# Editing a minibinder against a NUDIX hydrolase

Our target was a NUDIX hydrolase from a Burkholderiaceae bacterium.

Target sequence: MPKSVSCGVIVRRAVGELLLGHATGSNYWDIPKGVRDAGETSIAAALRELREEAGIALRDDQLLDLGLHKYLPRKDLHLFALDPPEPTLDINACSCSTHYTPRYGGRELPEVDAYRWSSRLQVPELCGKNMVRVLMSLDW

Starting binder: SADAYEAEFRLLEAEAEDVRRNRRSDDFVTRYRALLTRLYAFKARLNRSQGGRRDRRIRQIFRRLNRLLDFLEELDDEAEEERAQ

Folding the sequences together gives this model.
């Protein structure tokens, strides 16, 4: 089965503090990320997903490329970091423009329904096992 | 059509939840592998759909499908770790 690539941004307000979004209906927090489309560069995908999932618009020249990492058996992860950190970023202005319809029906819900800053020490408590492994291997 | 793809995905999604709830059953690995195969086949058909990723409804299905695949791959890692002990 072919591997896919998810591309994501470590949005920082300070060294060692990153933005996480809560996946609606789950116990997981995650960085803004999503699968790269055919013909799309990793940085373009990362920026597009950041805009869609967190409502944050950044430029290519604000990102440090942290490289491609093994993530899941059939998915690699290409990560970027906001550099330098942006201490004035307002978490209350974050929003998710991607939606889904719950299995039982009803109104569409956003795919991300809450946002938080997380310290490096909090990441293992908040993120999924494989994301923790990748994030804790990196200096941010 | 988007309606047909949505209906098929909801059936796969329901089966995935049942597999998750019964992850300790004797037939878990068999059900897990069969489900994963069906999901990747579904993803391939979705990639070939008319309009593709430009269609809002197809994009919604792709995003949820990719989250479901991630979830299942994490379940597989957990099962492998438990057997290694």
């Amino acid at each position: 089965m072919p591997k896919s690539v998810s591309c994501g941004v470590i949005v920082r307000r300070a060294v060692g503090e990153l933005l996480l979004g809560h996946a609606t209906g789950s116990n997981y927090w995650d960085i803004p990320k999503g699968v790269r489309d055919a013909g799309e560069t990793s940085i373009a995908a990362a920026l597009r997903e950041l805009r869609e999932e967190a409502g944050i618009a950044l430029r290519d020249d604000q990102l440090l490329d942290l490289g491609l990492h093994k993530y899941l058996p059939r998915k690699d992860l290409h990560l970027f970091a906001l550099d330098p950190p942006e201490p004035t970023l307002d978490i209350n202005a974050c929003s998710c423009s991607t939606h889904y319809t719950p299995r039982y029906g009803g109104r569409e819900l956003p795919e991300v329904d809450a946002y938080r800053w997380s310290s490096r020490l909090q990441v293992p408590e908040l993120c999924g096992k494989n994301m923790v492994r990748v994030l804790m291997s990196l200096d941010w | 059509s988007a309606d047909a793809y949505e209906a098929e995905f909801r059936l796969l999604e329901a089966e995935a939840e049942d597999v998750r709830r019964n992850r300790r059953s004797d037939d878990f690995v068999t059900r897990y592998r069969a489900l994963l195969t069906r999901l990747y086949a579904f993803k391939a058909r979705l990639n070939r759909s008319q309009g593709g990723r430009r269609d809002r409804r197809i994009r919604q299905i792709f995003r949820r499908l990719n989250r479901l695949l991630d979830f299942l791959e994490e379940l597989d890692d957990e099962a492998e770790e438990e057997r290694a002990q």

Every structure and binding effect here was predicted by computer, not measured in a laboratory.

## 1. Glu17Lys

We began with the starting binder as our baseline, the design to beat. Glu17Lys reversed a charge on its first helix, where the glutamate just grazed the target's Arg103.

Predicted affinity decreased, and the edit was dropped. The binder had no reliable placement. A lysine near that arginine may have introduced repulsion, though so faint a contact is thin evidence.

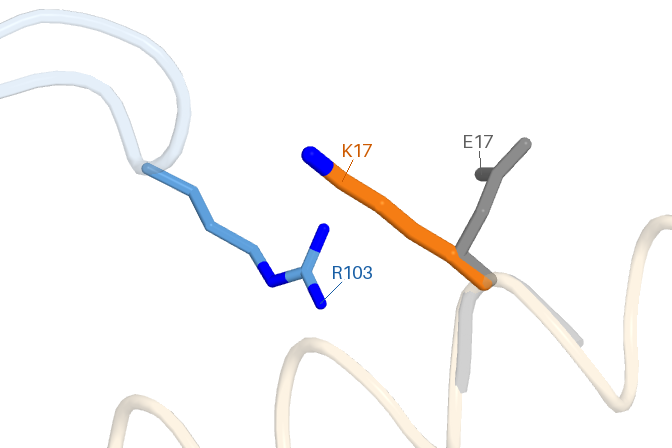
Glu17Lys near Arg103, with the old side chain in gray, the new one in orange and target residues in blue. The close-ups each come from a single predicted structure, whose polar contacts are dashed; the description keeps to bonds found in a majority of the models.

## 2. Arg10Asp and Arg59His

Next came a pair, Arg10Asp and Arg59His. On the first helix, Arg10 hydrogen-bonded to the backbone of the target's Thr101. On the third, Arg59 formed a salt bridge with the target's Glu52, close to the like-charged Arg48.

Together they were predicted to be damaging, and neither was kept. The pose became uncertain. Aspartate cannot donate arginine's hydrogen bond, and histidine is shorter and mostly uncharged, so either could have been responsible.

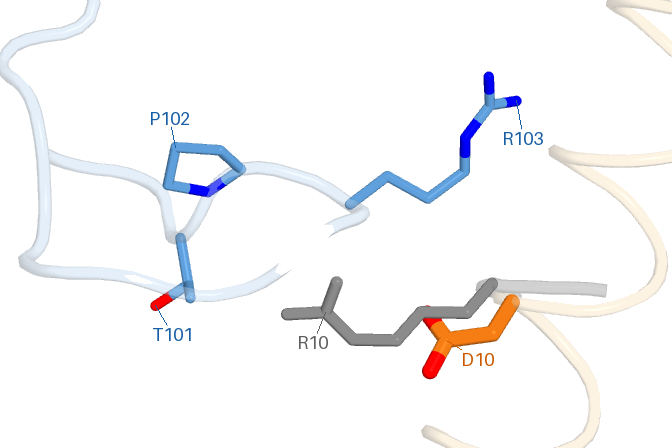
Arg10Asp with the target's Thr101, Pro102 and Arg103.

## 3. Gln60Tyr

Gln60Tyr put an aromatic ring on the third helix, where glutamine hydrogen-bonded to the backbone of the target's His99.

This was predicted to weaken binding, so Gln60 stayed. No trustworthy pose emerged. Perhaps the bulky ring could not approach that target loop as the slender amide had.

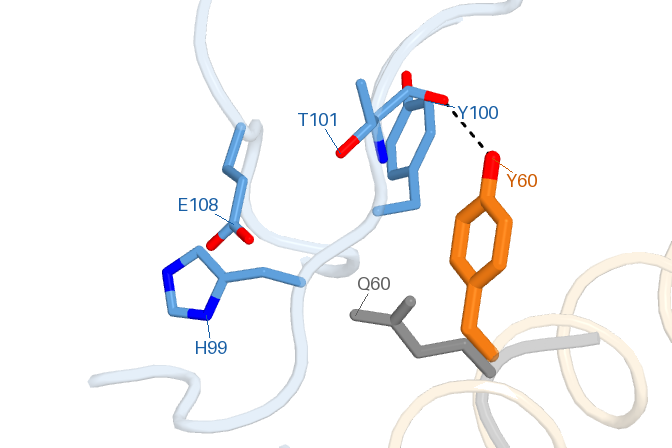
Gln60Tyr with the target's His99, Tyr100, Thr101 and Glu108.

## 4. Arg59Lys

Now back to the arginine bridging to the target's Glu52 beside Arg48. Arg59Lys kept the positive charge on a shorter side chain.

The edit was predicted to be neutral, and the baseline stood. Lysine only brushed Glu52, which suggests that a full salt bridge was dispensable, at least while the charge remained.

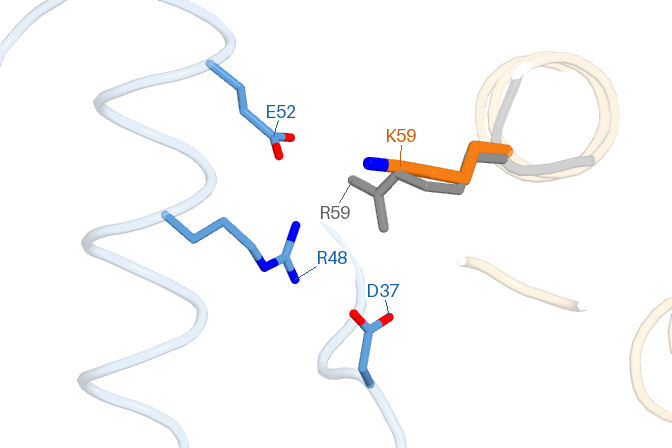
Arg59Lys with the target's Asp37, Arg48 and Glu52.

## 5. Glu73Gln

Further along the third helix, Glu73Gln exchanged an acid for its amide. The glutamate rested against the target's Leu72, Pro73 and Arg74, hydrogen-bonding to the backbone of Arg74.

Predicted affinity increased, and this became the baseline. Glutamine made the same contacts, so they don't explain the gain. One possibility is that a neutral group pays less for shedding water against leucine and proline.

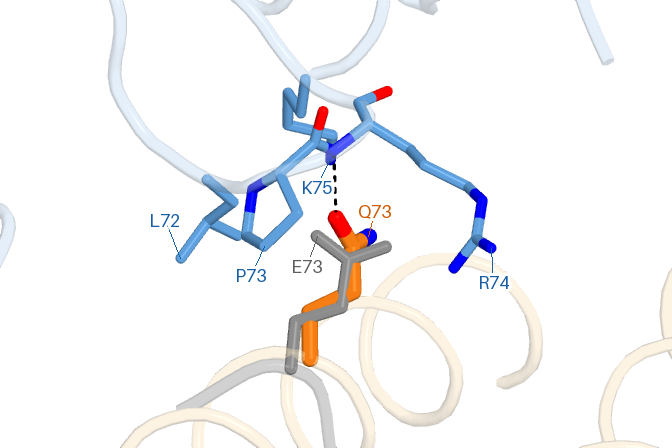
Glu73Gln with the target's Leu72, Pro73, Arg74 and Lys75.

## 6. Glu74Thr

Next door, Glu74Thr shortened a binder side chain that lay against the target's Leu72 and Asn130 and hydrogen-bonded to the latter.

Predicted affinity decreased sharply, and we kept the glutamate. The complex could not be modelled with confidence. Lost reach may have contributed, but threonine also branches close to the backbone, which suits helices poorly and may have disturbed this stretch.

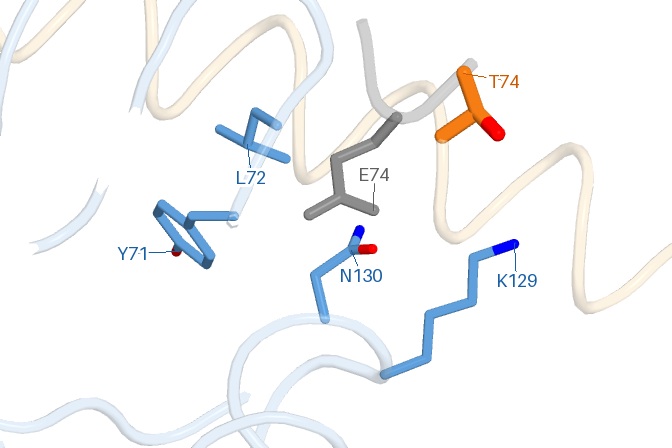
Glu74Thr with the target's Tyr71, Leu72, Lys129 and Asn130.

## 7. Arg10Glu and Asp77Trp

This design combined Arg10Glu with Asp77Trp. In the baseline, the binder's Arg10 hydrogen-bonded to the backbone of the target's Pro102 and Arg103 and leaned on Arg103. Asp77, on the third helix, touched the target's Pro73.

The pair was inferior by the score and was set aside. Its placement was unreliable. Glutamate would forfeit those backbone bonds, and tryptophan might crowd its site, but we cannot separate the effects.

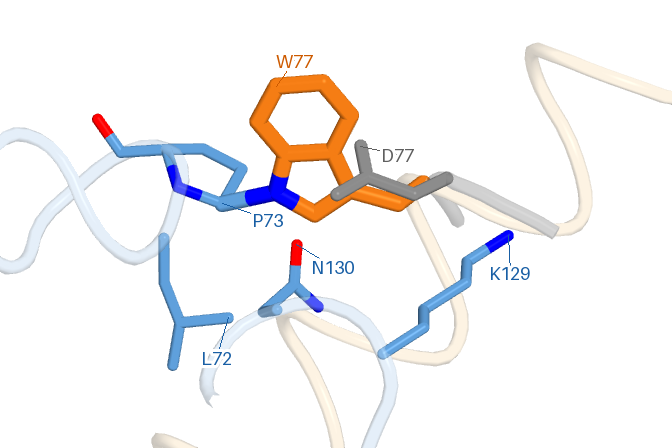
Asp77Trp with the target's Leu72, Pro73, Lys129 and Asn130.

## 8. Arg56Met

Arg56Met replaced a charge early in the third helix with a long, nonpolar side chain. The arginine formed a salt bridge with the target's Glu108.

The edit was predicted to be deleterious, so Arg56 remained. Methionine found no lasting partner, and the binder's Gln60 also lost a hydrogen bond to Glu108. Arginine seems to have held that acidic loop residue where both could reach it.

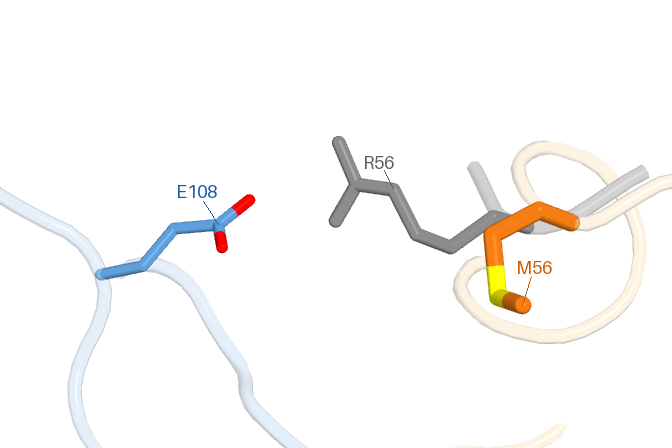
Arg56Met with the target's Glu108.

## 9. Asp77Gln

We returned to the binder's Asp77, which sat against the target's Pro73. Asp77Gln made it longer and neutral.

This was predicted to strengthen binding, and we carried it forward. Glutamine hydrogen-bonded to the target's Asn130, plausibly thanks to its extra reach. Notice the trade, though: the binder's Glu74 gave up its own bond to Asn130, and Arg10 lost its bond to the target's Arg103 backbone. Neither was apparently essential.

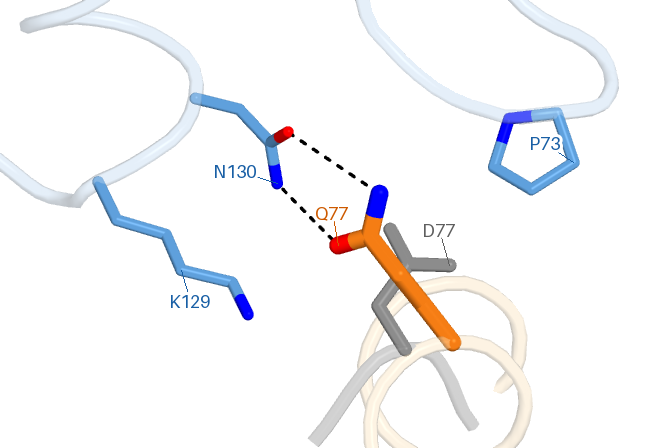
Asp77Gln with the target's Pro73, Lys129 and Asn130.

## 10. Arg53His and Asp70Phe

Here the edits were Arg53His and Asp70Phe. From a binder loop, Arg53 lay against the target's Asp37 in a salt bridge. On the third helix, Asp70 touched the target's Leu72 and paired with Lys75.

The combination was predicted to be severely damaging and was discarded. It had no dependable pose. Both edits removed a charge that complemented the target, a likely cause, although their separate costs are unknown.

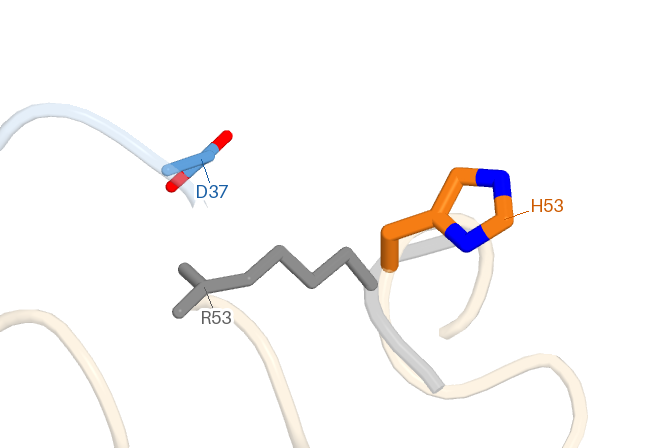
Arg53His laid onto the earlier design's pose, with the target's Asp37.

## 11. Tyr40Leu

Let's move to the second helix. Tyr40Leu replaced a ring that rested on Met1 and Pro2, at the beginning of the target chain.

Predicted affinity fell steeply, and Tyr40 was retained. The binder's position became doubtful. Leucine is hydrophobic too, so the missing ingredient was probably a broad, flat surface to set against methionine and proline.

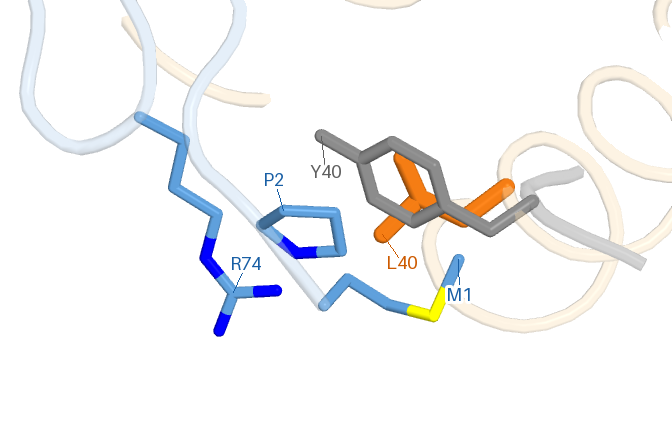
Tyr40Leu with the target's Met1, Pro2 and Arg74.

## 12. Asn66Gln

Asn66Gln lengthened an amide by one carbon, midway along the third helix. The asparagine nestled against Val35, on a target strand.

The edit was predicted to be tolerated, with no real gain, and was not adopted. Glutamine still touched Val35, suggesting room for either length. Elsewhere, the binder's Arg10 regained backbone bonds to the target's Pro102 and Arg103, with no net benefit.

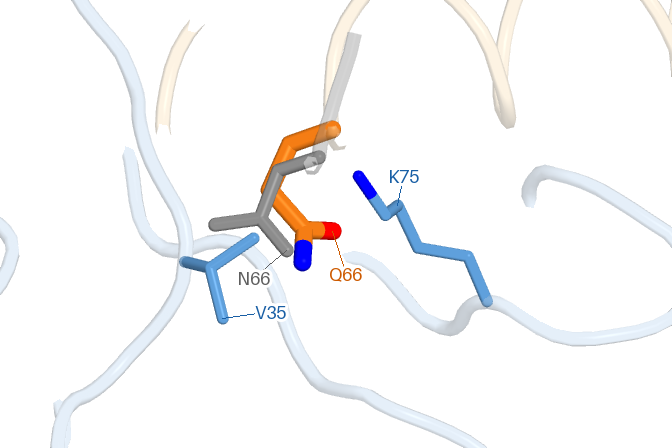
Asn66Gln with the target's Val35 and Lys75.

## 13. Arg67Gln

One position on, Arg67Gln removed a positive charge from the binder. In this baseline, the arginine made only glancing contact with the target's Glu111.

The edit was predicted to weaken binding greatly, so Arg67 stayed. No convincing pose remained, which such slight contact hardly explains. Longer-range attraction to the target's acids may have mattered. In the starting design, Arg67 had also hydrogen-bonded to the backbone of the target's Thr24.

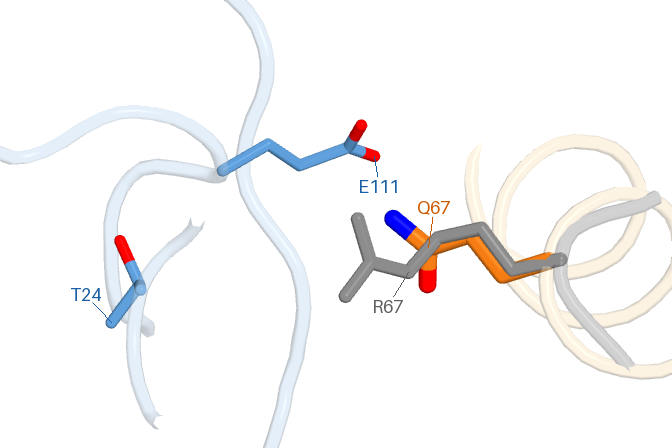
Arg67Gln laid onto the earlier design's pose, with the target's Thr24 and Glu111.

## 14. Tyr40Trp

Back on the second helix, Tyr40Trp enlarged the ring lying on the target's Met1 and Pro2.

Predicted affinity was essentially unchanged, and the baseline kept tyrosine. Tryptophan covered the same residues. Set beside the leucine result, this suggests that the site favored an aromatic face but offered nothing for extra size.

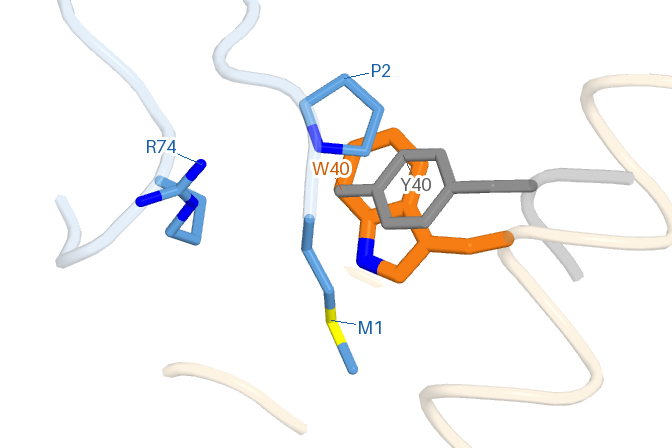
Tyr40Trp with the target's Met1, Pro2 and Arg74.

## 15. Arg64Gln

Arg64Gln substituted a neutral amide for a third-helix arginine that leaned on the target's Tyr100.

The edit was predicted to be advantageous and entered the baseline. Glutamine preserved the Tyr100 contact, while the binder's Arg10 gained a hydrogen bond to the backbone of the target's Thr101. Removing a positive charge may have helped this target loop, which also carries Arg103, settle against the binder.

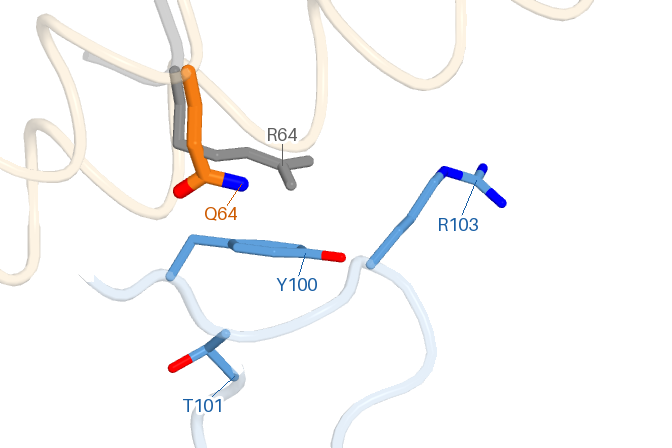
Arg64Gln with the target's Tyr100, Thr101 and Arg103.

## 16. Glu74Ala and Glu78Gln

Glu74Ala and Glu78Gln removed acids from late in the third helix. By now, Glu74 only skimmed the target's Tyr71, Leu72 and Asn130, and Glu78 lightly touched its Lys129.

Predicted affinity decreased, and both edits were dropped. Ala74 grazed Leu72, while Gln78 had no consistent partner. The binder's Gln60 gained contact with the target's Tyr100 but lost its bond to Glu108. Its Leu36 and Tyr40 slipped off the target's Met1 and Pro2, respectively. Less negative charge near Lys129 may have hurt, but neither edit was tested alone.

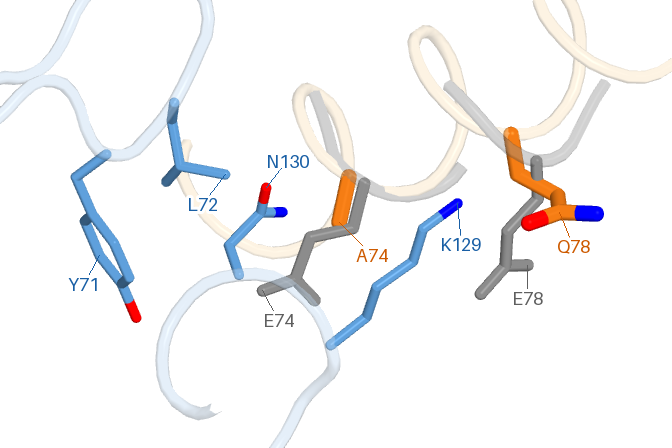
Glu74Ala and Glu78Gln with the target's Tyr71, Leu72, Lys129 and Asn130.

## 17. Thr37Asp

Thr37Asp placed an acid on the binder's second helix, where threonine had marginal contact with the target's Met1.

This was predicted to be neutral, and the baseline did not move. Aspartate made no persistent contact. The binder's Leu36 left the target's Met1, and Tyr40 left Pro2, so those particular contacts seemed expendable.

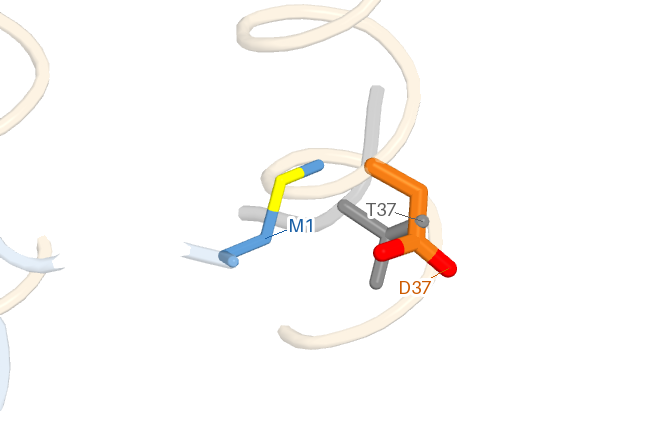
Thr37Asp with the target's Met1.

## 18. Glu6Leu and Glu78Asp

This design paired Glu6Leu with Glu78Asp. Glu6, on the first helix, had no regular target partner. Glu78, on the third, just reached the target's Lys129.

The pair was predicted to be beneficial, and both edits were kept. Leu6 stayed clear of the target, while Asp78 formed a salt bridge with Lys129. The binder's Arg10 gained a backbone bond to the target's Pro102, and Arg53 lost its packing against the target's Asp37, though their salt bridge held. The shorter acid may have been better positioned, but leucine could have helped indirectly, so the credit stays with the pair.

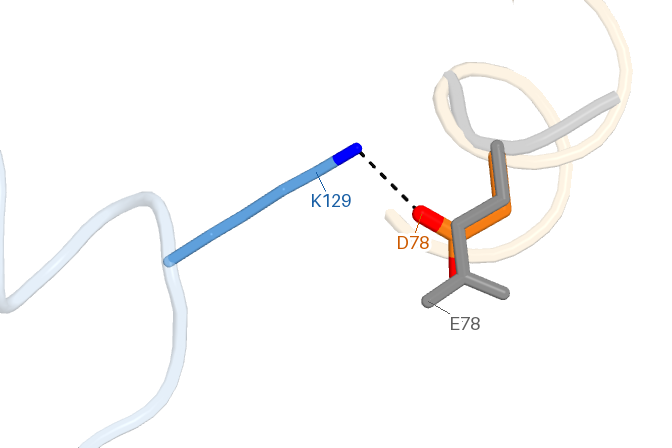
Glu78Asp with the target's Lys129.

## What this target wants

That design was the best overall, carrying Glu6Leu, Arg64Gln, Glu73Gln, Asp77Gln and Glu78Asp. It was far superior to the start by the score, and its interface was predicted with confidence.

Final binder: SADAYLAEFRLLEAEAEDVRRNRRSDDFVTRYRALLTRLYAFKARLNRSQGGRRDRRIRQIFRQLNRLLDFLQELDQDAEEERAQ

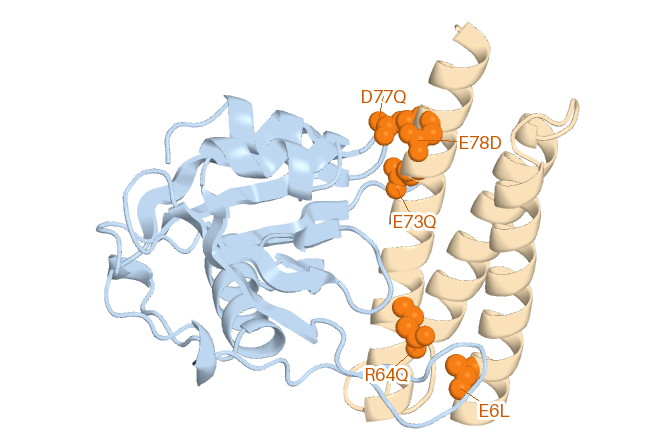
The whole final complex, with the target in pale blue, the binder in pale orange and side chains that differ from the start as orange spheres.

So what did the predictions favor? The third helix carried most of the interface, with positive charge in and just before its first half. Binder Arg53 paired with target Asp37, Arg56 with Glu108, and Arg59 with Glu52, although lysine also served at 59. Binder Arg63, never edited, bridged the target's Glu49, Glu52, Glu53 and Glu111. Arg67 mattered far more than its contacts suggested.

Further along, the predictions favored acids facing lysines: binder Asp70 opposite target Lys75, and Asp78 and Glu81 opposite Lys129. Among the charges, they favored neutral amides: binder Gln60 at the target's His99, Gln64 on Tyr100, asparagine or glutamine at 66 on Val35, Gln73 along Leu72 to Arg74, and Gln77 at Asn130. On the other helices, the best design kept an aromatic ring at 40 over the target's Met1 and Pro2, and Arg10 against its Thr101 to Arg103 loop.

The predictions argued most strongly against leucine at binder position 40, threonine at 74, glutamine at 67, and removing the charges at 53 and 70 together. They also disfavored lysine at 17, methionine at 56 and tyrosine at 60. Acids at 10 were suspect, though they were only tried alongside other edits.